Side-chain swaps in a minibinder against Ubiquitin-like protein 5

The site on Ubiquitin-like protein 5 posed a problem of mixed chemistry. Aromatic rings, which favor nonpolar cover, lay among acidic and basic side chains, which need water or polar partners. An 84-residue helical minibinder had to accommodate both on a surface made mostly of loops. All structures and effects on binding were a model's estimates, and none was measured.

Target sequence: MIEVVCNDRLGKKVRVKCNSDDTIRDLKKLIAAQTGTRWDKIVLKKWYTIFKDHVSLADYEIHDGMNLELYYQ

Starting binder: GEEEEAELERLLARIQELVDYAAEKLSKKYRRKFMRFVFRQEGKSEDGNVRQLRAVVTKLEARLAKEAALNAAEEEGEEEEEGG

The two are predicted to dock like this:
């Protein structure tokens, strides 16, 4: 169980508890549930990396407490 | 000016290409090694600094080539997989 902090363009933080084995798609669905948005409109990014849906958090080396950038397309 | 902005955009696109390659083509082991290296580069270039970013991209290219070569060798069974 890890917590990821997703920061949107307005400076709002969405804190999501998830598993490192979850995929980016799973994380997007958790974010969508908390924000009332559509998961398939979410883009997650860190530094200059846009994360692909089918890859796990662990495979991208996303760890507990990591800040991600949250965008809506 | 304009030339520097264009090169910056190319370098950023290149980083995304390298990450996408790792995500699509490498096994979990080598993908994780590469991504760990990628995020270690965060903070080693200031926003808009083409020289620093170019140096980072060169390092990423070299590292991905290494991880891709090791991944390919392991698929052929020429290297023993380490446990765990």
């Amino acid at each position: 169980m890890i917590e990821v902090v997703c920061n949107d363009r307005l400076g709002k933080k969405v804190r999501v508890k998830c598993n490192s084995d979850d995929t980016i798609r799973d994380l997007k669905k958790l974010i969508a549930a908390q924000t009332g948005t559509r998961w398939d409109k979410i883009v997650l990014k860190k530094w200059y990396t846009i994360f692909k849906d089918h890859v796990s958090l662990a495979d991208y080396e996303i760890h507990d407490g990591m800040n991600l950038e949250l965008y809506y397309q | 000016g304009e030339e520097e902005e264009a090169e910056l955009e190319r370098l950023l696109a290149r980083i995304q290409e390298l990450v996408d390659y790792a995500a699509e083509k490498l096994s979990k082991k080598y993908r994780r090694k590469f991504m760990r290296f990628v995020f270690r580069q965060e903070g080693k270039s200031e926003d808009g600094n083409v020289r620093q970013l170019r140096a980072v991209v060169t390092k990423l290219e070299a590292r991905l080539a290494k991880e891709a070569a090791l991944n390919a060798a392991e698929e052929e069974g020429e290297e023993e997989e380490e446990g765990g």

Binder helix 1 lay along target W47 to K52, helix 2 reached from the acidic D59 and E61 to K46 and W47, and helix 3 touched W47 and Y48. Each candidate was made from the running best, initially the starting binder, and compared with it.

(1) F39W and E42Q were made together in helix 2. Binder F39 had packed against target K46 and F51, while E42 had formed a salt bridge with K46 and touched W47. The predicted outcome for engagement of the target was an improvement, and both swaps were carried forward. W39 added contacts with target W47, T49 and M66 and a hydrogen bond to the Y60 backbone; Q42 hydrogen-bonded to T49 and the Y48 backbone. Tryptophan's larger ring and donor NH plausibly suited the site, but neither swap could be credited separately.

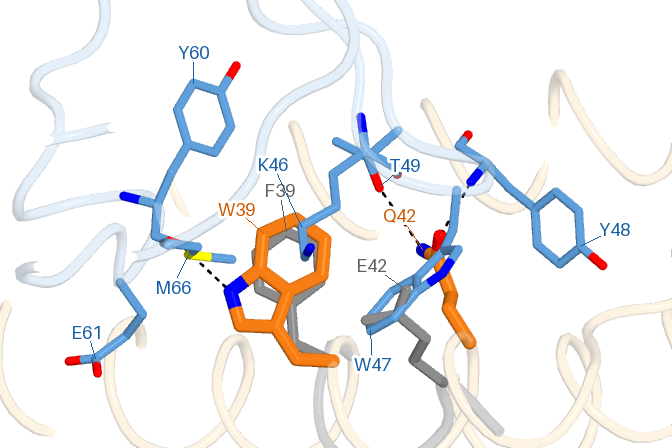
F39W and E42Q near target K46, W47, Y48, T49 and Y60, with old side chains gray, new ones orange and target residues blue. Only one of the repeated predictions is pictured each time, with dashes for its possible hydrogen bonds; the discussion ignores those that don't recur across predictions.

(2) D20Q replaced a helix 1 aspartate that, in the running best, formed a salt bridge with target K52. In its presence, predicted binding appeared greatly diminished. Q20 only grazed K52, suggesting that a neutral amide could not substitute for the negative charge.

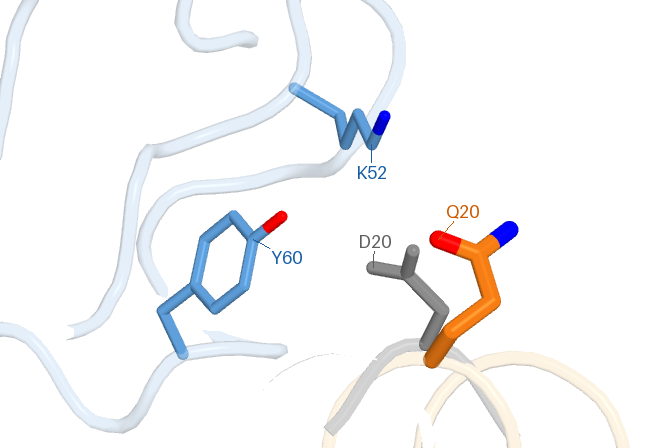
D20Q beside target K52 and Y60.

(3) R32Y replaced a helix 2 arginine that packed against target E61 and formed a salt bridge with it. The variant was predicted to associate far less readily than the running best. Y32 still touched E61, but a bulky, uncharged ring was probably a poor match for this acidic patch.

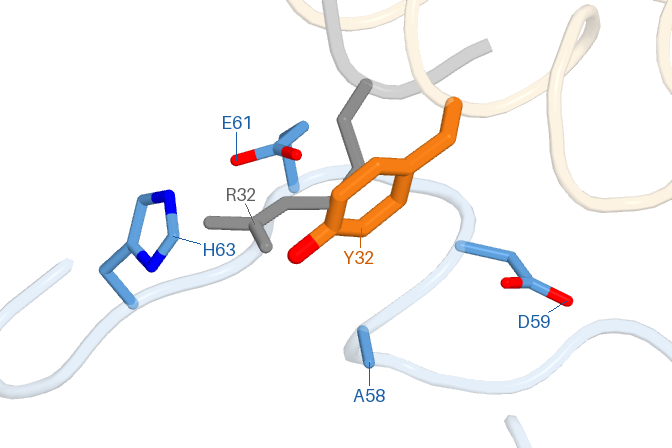
R32Y beside target A58, D59, E61 and H63.

(4) R32K put lysine in place of the same partner of target E61. The modelled outcome for engagement was essentially no change, and the swap was not adopted. K32 lay against target A58, D59 and E61 without a salt bridge. Meanwhile, binder E24 replaced D20 as the charged partner of target K52, which may have offered some compensation.

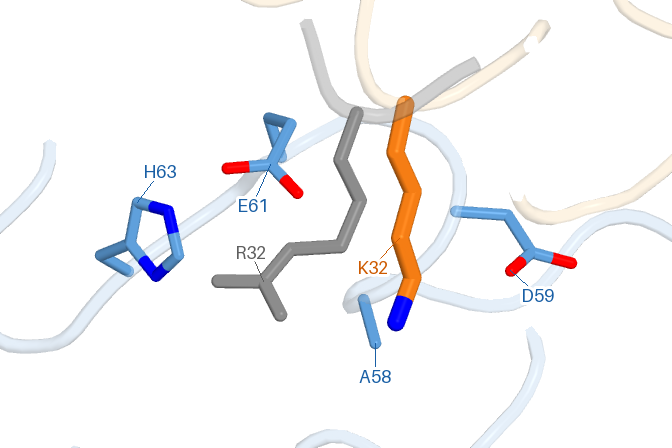
R32K beside target A58, D59, E61 and H63.

(5) K28N changed a helix 2 lysine that only brushed target D59. Computed binding appeared unaffected, and lysine was retained. N28 made equally little contact, consistent with a peripheral position in this pose.

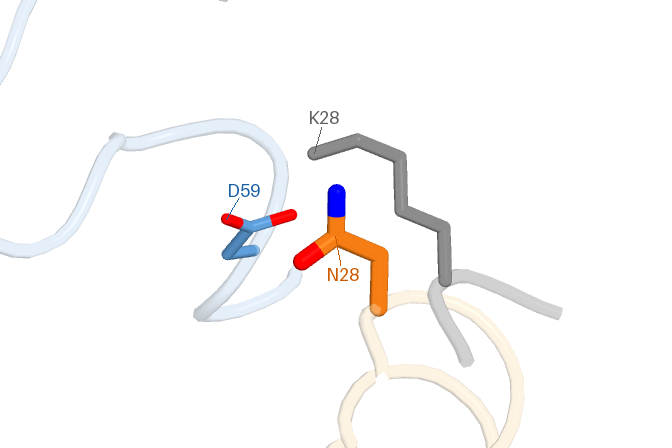
K28N beside target D59.

(6) V19R replaced a helix 1 valine that rested on target Y60. The variant was expected to associate much less readily than the running best. R19 hydrogen-bonded to target T49 and the backbones of W47 and Y48, but binder W39 lost contact with W47 and T49, and Q42 lost its bond to Y48. The long, charged side chain seemed to compete with its neighbors for the same loop.

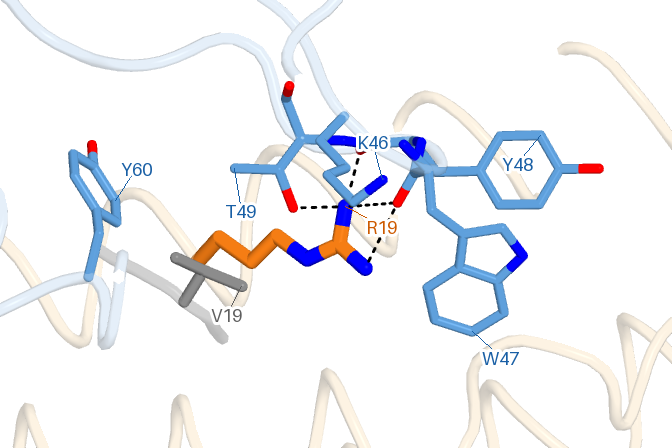
V19R near target W47, Y48, T49 and Y60.

(7) D20Y put an aromatic ring in place of the aspartate paired with target K52. The predicted outcome for engagement was a loss. Y20 packed against the lysine without a salt bridge, again suggesting that charge mattered here.

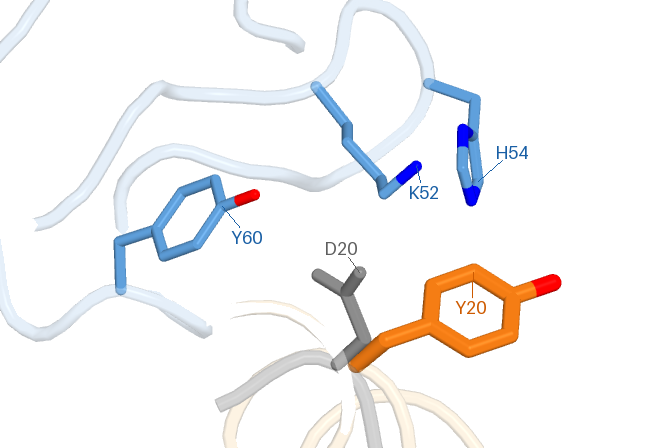
D20Y beside target K52, H54 and Y60.

(8) G43W replaced a helix 2 glycine that scarcely reached target W47. With this swap, modelled binding appeared unchanged, and glycine was kept. W43 found no persistent contact with the target, so its added bulk presumably buried little.

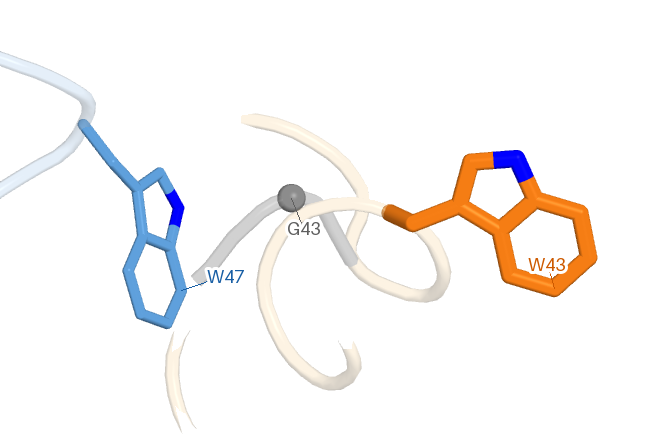
G43W near target W47.

(9) M35R replaced a helix 2 methionine that packed against target Y60 and E61. The variant was predicted to associate far less readily than the running best. The model could not place it reliably on the target, leaving its contacts unknown. One possibility was that the position needed nonpolar packing, which a charged group disrupted despite the nearby acids.

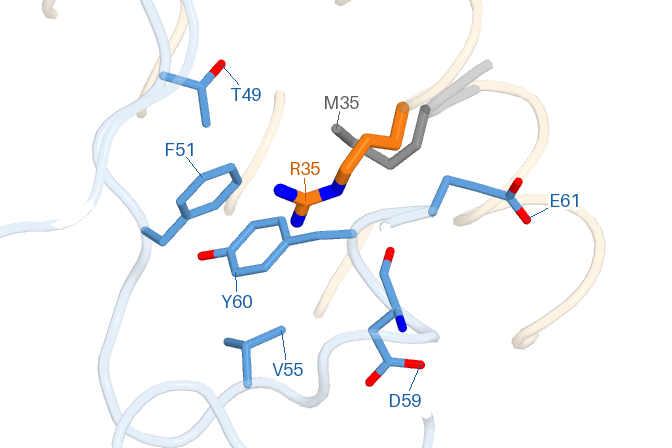
The M35R variant laid onto the earlier design's pose, near target F51, D59, Y60 and E61.

(10) R32E in helix 2 was combined with L53M in helix 3. Binder R32 had paired with target E61, and L53 had packed against Y48. The computed outcome for engagement was a loss. M53 maintained the Y48 contact, whereas E32 brought a negative charge close to E61. Repulsion was a plausible contributor, although the swaps were not separated, and charge alone did not explain why R32Y had fared worse.

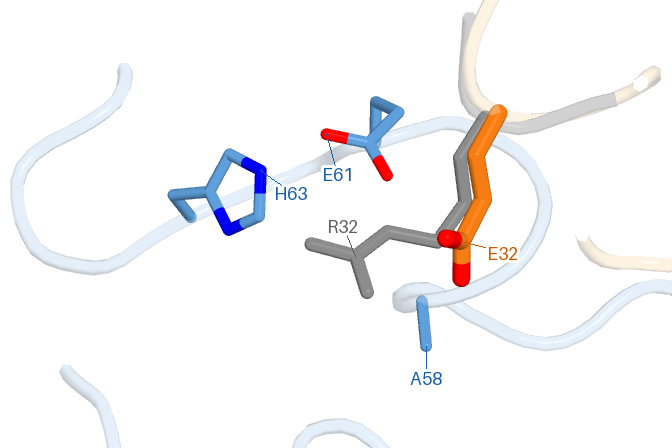
R32E beside target A58, E61 and H63.

(11) L12S shortened a helix 1 leucine that packed against target Y48. In its presence, predicted binding appeared enhanced, and this candidate became the running best. S12 still touched Y48. A large nonpolar side chain was apparently unnecessary there, but the contacts did not explain the gain.

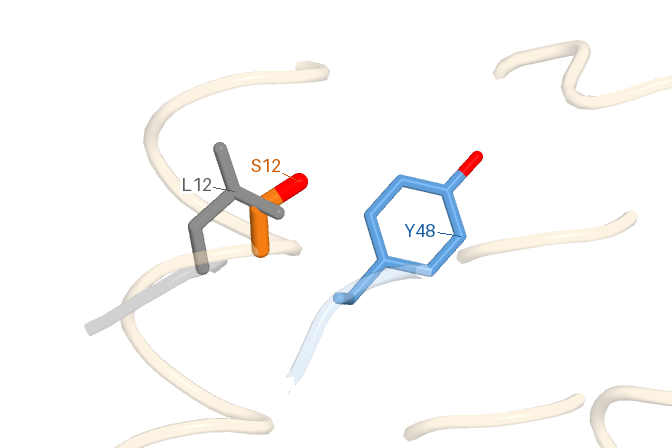
L12S beside target Y48.

(12) W39D replaced the helix 2 tryptophan that contacted target K46, W47, T49, F51 and M66 and hydrogen-bonded to the Y60 backbone. The variant was expected to associate far less readily than the running best. D39 made only marginal contact with K46 and M66, forming no salt bridge with the lysine. A short, charged group probably could not fill this largely nonpolar space.

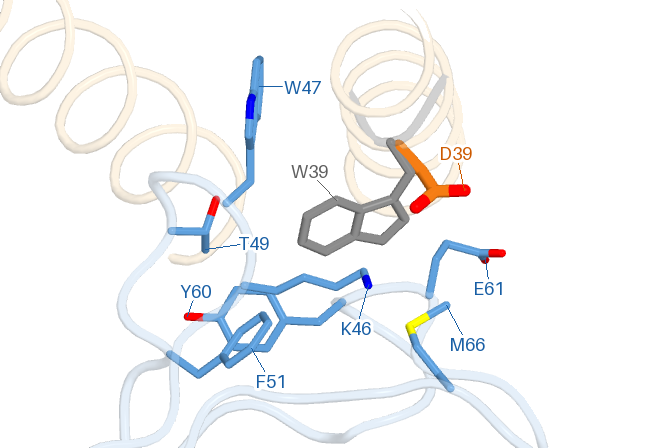
W39D near target K46, W47, T49, F51, Y60 and M66.

(13) W39A reduced the same tryptophan, with its broad packing and bond to target Y60, to a methyl group. The predicted outcome for engagement was a large loss. A39 had no stable target contact, and the binder shifted position, suggesting that the ring had helped anchor the pose.

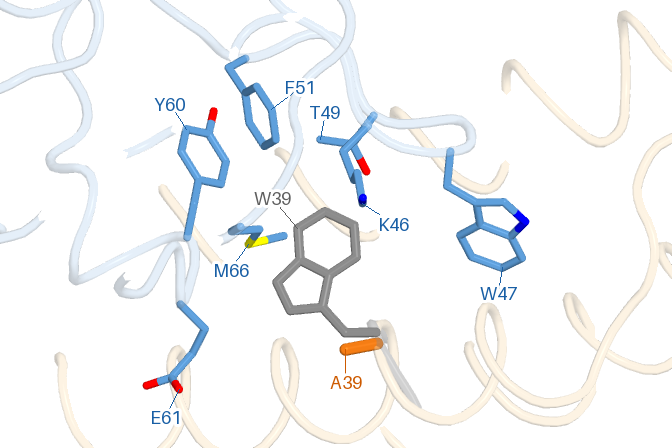
W39A near target K46, W47, T49, F51, Y60 and M66.

(14) W39V placed a branched, nonpolar side chain where tryptophan had spanned target K46, F51 and M66. Modelled binding appeared sharply diminished. V39 only skimmed target W47, Y60, E61 and M66. Hydrophobicity alone seemed insufficient: all three replacements lacked the ring's reach and its hydrogen-bond donor.

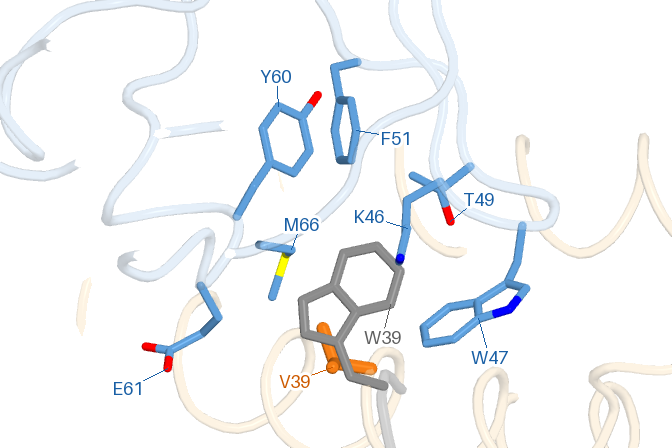
W39V near target K46, W47, F51, Y60, E61 and M66.

(15) A23D in helix 1 was combined with M35Q in helix 2. Binder A23 had packed against target V55, and M35 against Y60 and E61. The variant was predicted to associate much less readily than the running best. D23 made no lasting contact, while Q35 retained methionine's partners and binder V19 lost touch with Y60. Both swaps added polarity beside nonpolar target groups, so either could have been responsible.

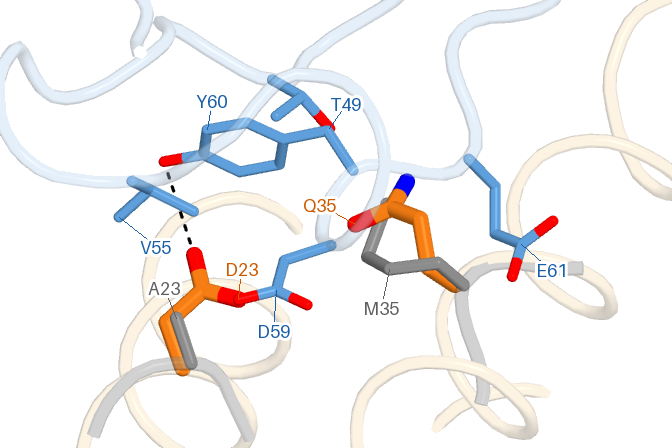
M35Q and A23D near target T49, V55, D59, Y60 and E61.

(16) D20Y was tested again, now alongside S12, replacing the aspartate that still formed a salt bridge with target K52. The computed outcome for engagement was a large loss. Y20 again offered packing without charge pairing. A new hydrogen bond from binder W39 to the target E61 backbone apparently did not compensate.

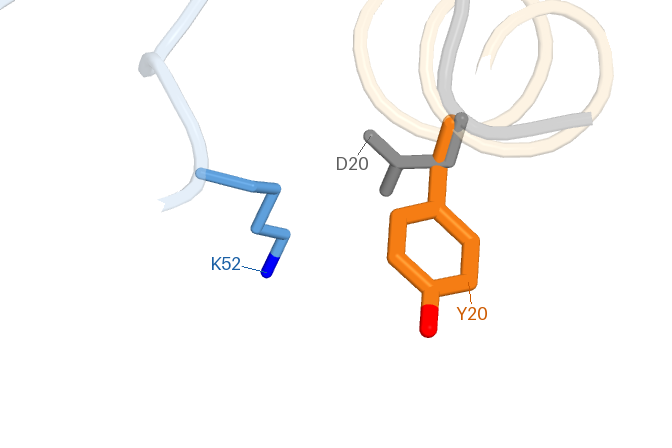
D20Y beside target K52.

(17) S12D in helix 1 and L53P in helix 3 replaced binder residues that both packed against target Y48. In their presence, predicted binding appeared greatly diminished. D12 kept its contact, but P53 had no steady one. Proline, lacking a backbone NH, may have distorted helix 3, although a cost from the new charge could not be excluded.

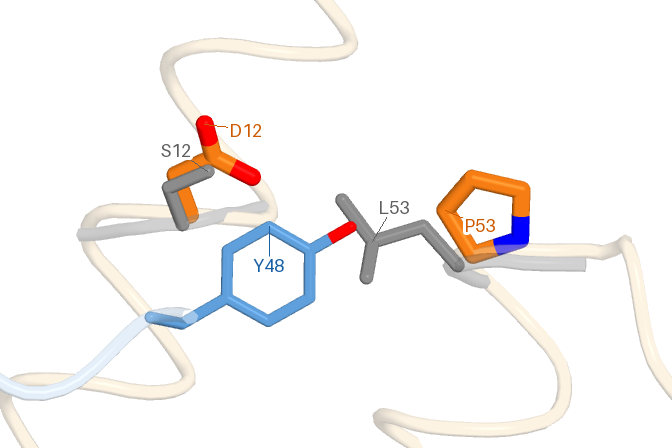
S12D and L53P beside target Y48.

(18) R32K was repeated in the S12 design, where the arginine packed against target A58, D59 and E61 and formed a salt bridge with D59. The variant was expected to associate far less readily than the running best. K32 touched D59 and E61 without a salt bridge, and binder D20 lost its pairing with target K52, this time with no replacement from E24. That difference might explain the contrast with candidate 4; positive charge alone was not a dependable substitute for arginine.

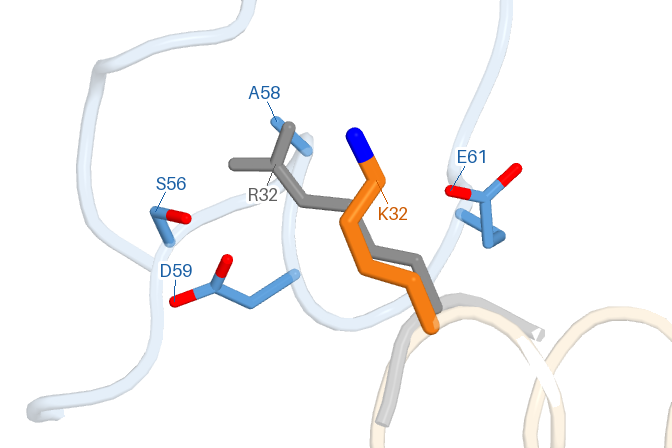
R32K beside target S56, A58, D59 and E61.

(19) Q42E restored the original helix 2 glutamate, replacing a glutamine that packed against target W47 and Y48 and hydrogen-bonded to the Y48 backbone. The predicted outcome for engagement was an improvement, and the swap was kept. E42 touched W47 without regaining its salt bridge to K46. Binder V38, Q41 and V56 came into contact with W47, while W39 left W47 and M66. Similar gains had accompanied poorer candidates, so the contacts did not clearly explain the result.

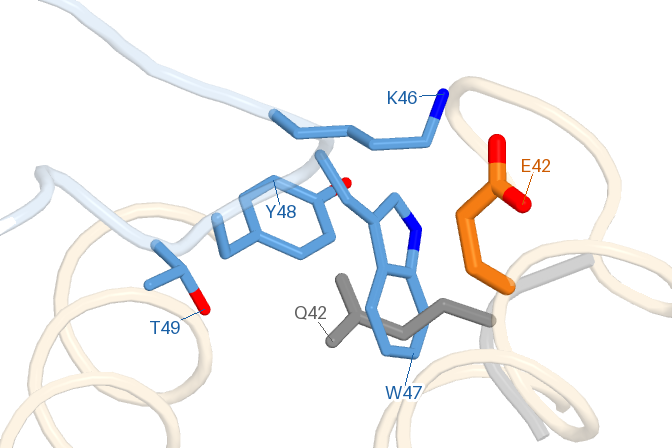
Q42E near target K46, W47, Y48 and T49.

Candidate 19 was the best design overall. It differed from the start only by L12S and F39W, had a confidently modelled interface, and was predicted to bind far better.

Final binder: GEEEEAELERLSARIQELVDYAAEKLSKKYRRKFMRFVWRQEGKSEDGNVRQLRAVVTKLEARLAKEAALNAAEEEGEEEEEGG

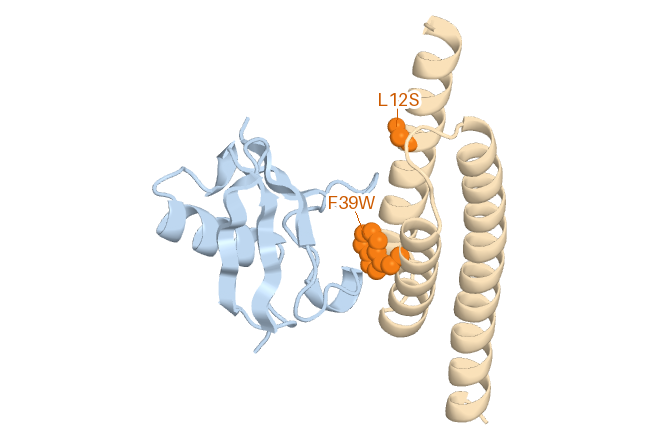
The final complex, with the target pale blue, the binder pale orange and side chains that differ from the start as orange spheres.

The predictions favored a nonpolar center flanked by complementary charges. At its heart was tryptophan at binder position 39, packed against target K46, F51 and E61 and hydrogen-bonded to the Y60 backbone. Valine at 19 and methionine at 35 covered target Y60. On one side, aspartate at 20 paired with target K52; on the other, arginine at 32 paired with D59, accompanied by binder K28 and R31 at D59 and R36 at E61. Around target W47 and Y48, the model preferred serine to leucine at 12 and, alongside that serine, glutamate to glutamine at 42, for reasons that remained unclear.

The predictions argued against small side chains at 39, arginine at 19 or 35, loss of the negative charge at 20, and replacement of arginine at 32, where even lysine was unreliable. Added polarity at 23 and 35, acid at 12 and proline at 53 were suspect, but were tested only in pairs. Changes at 28 and 43 offered no predicted benefit.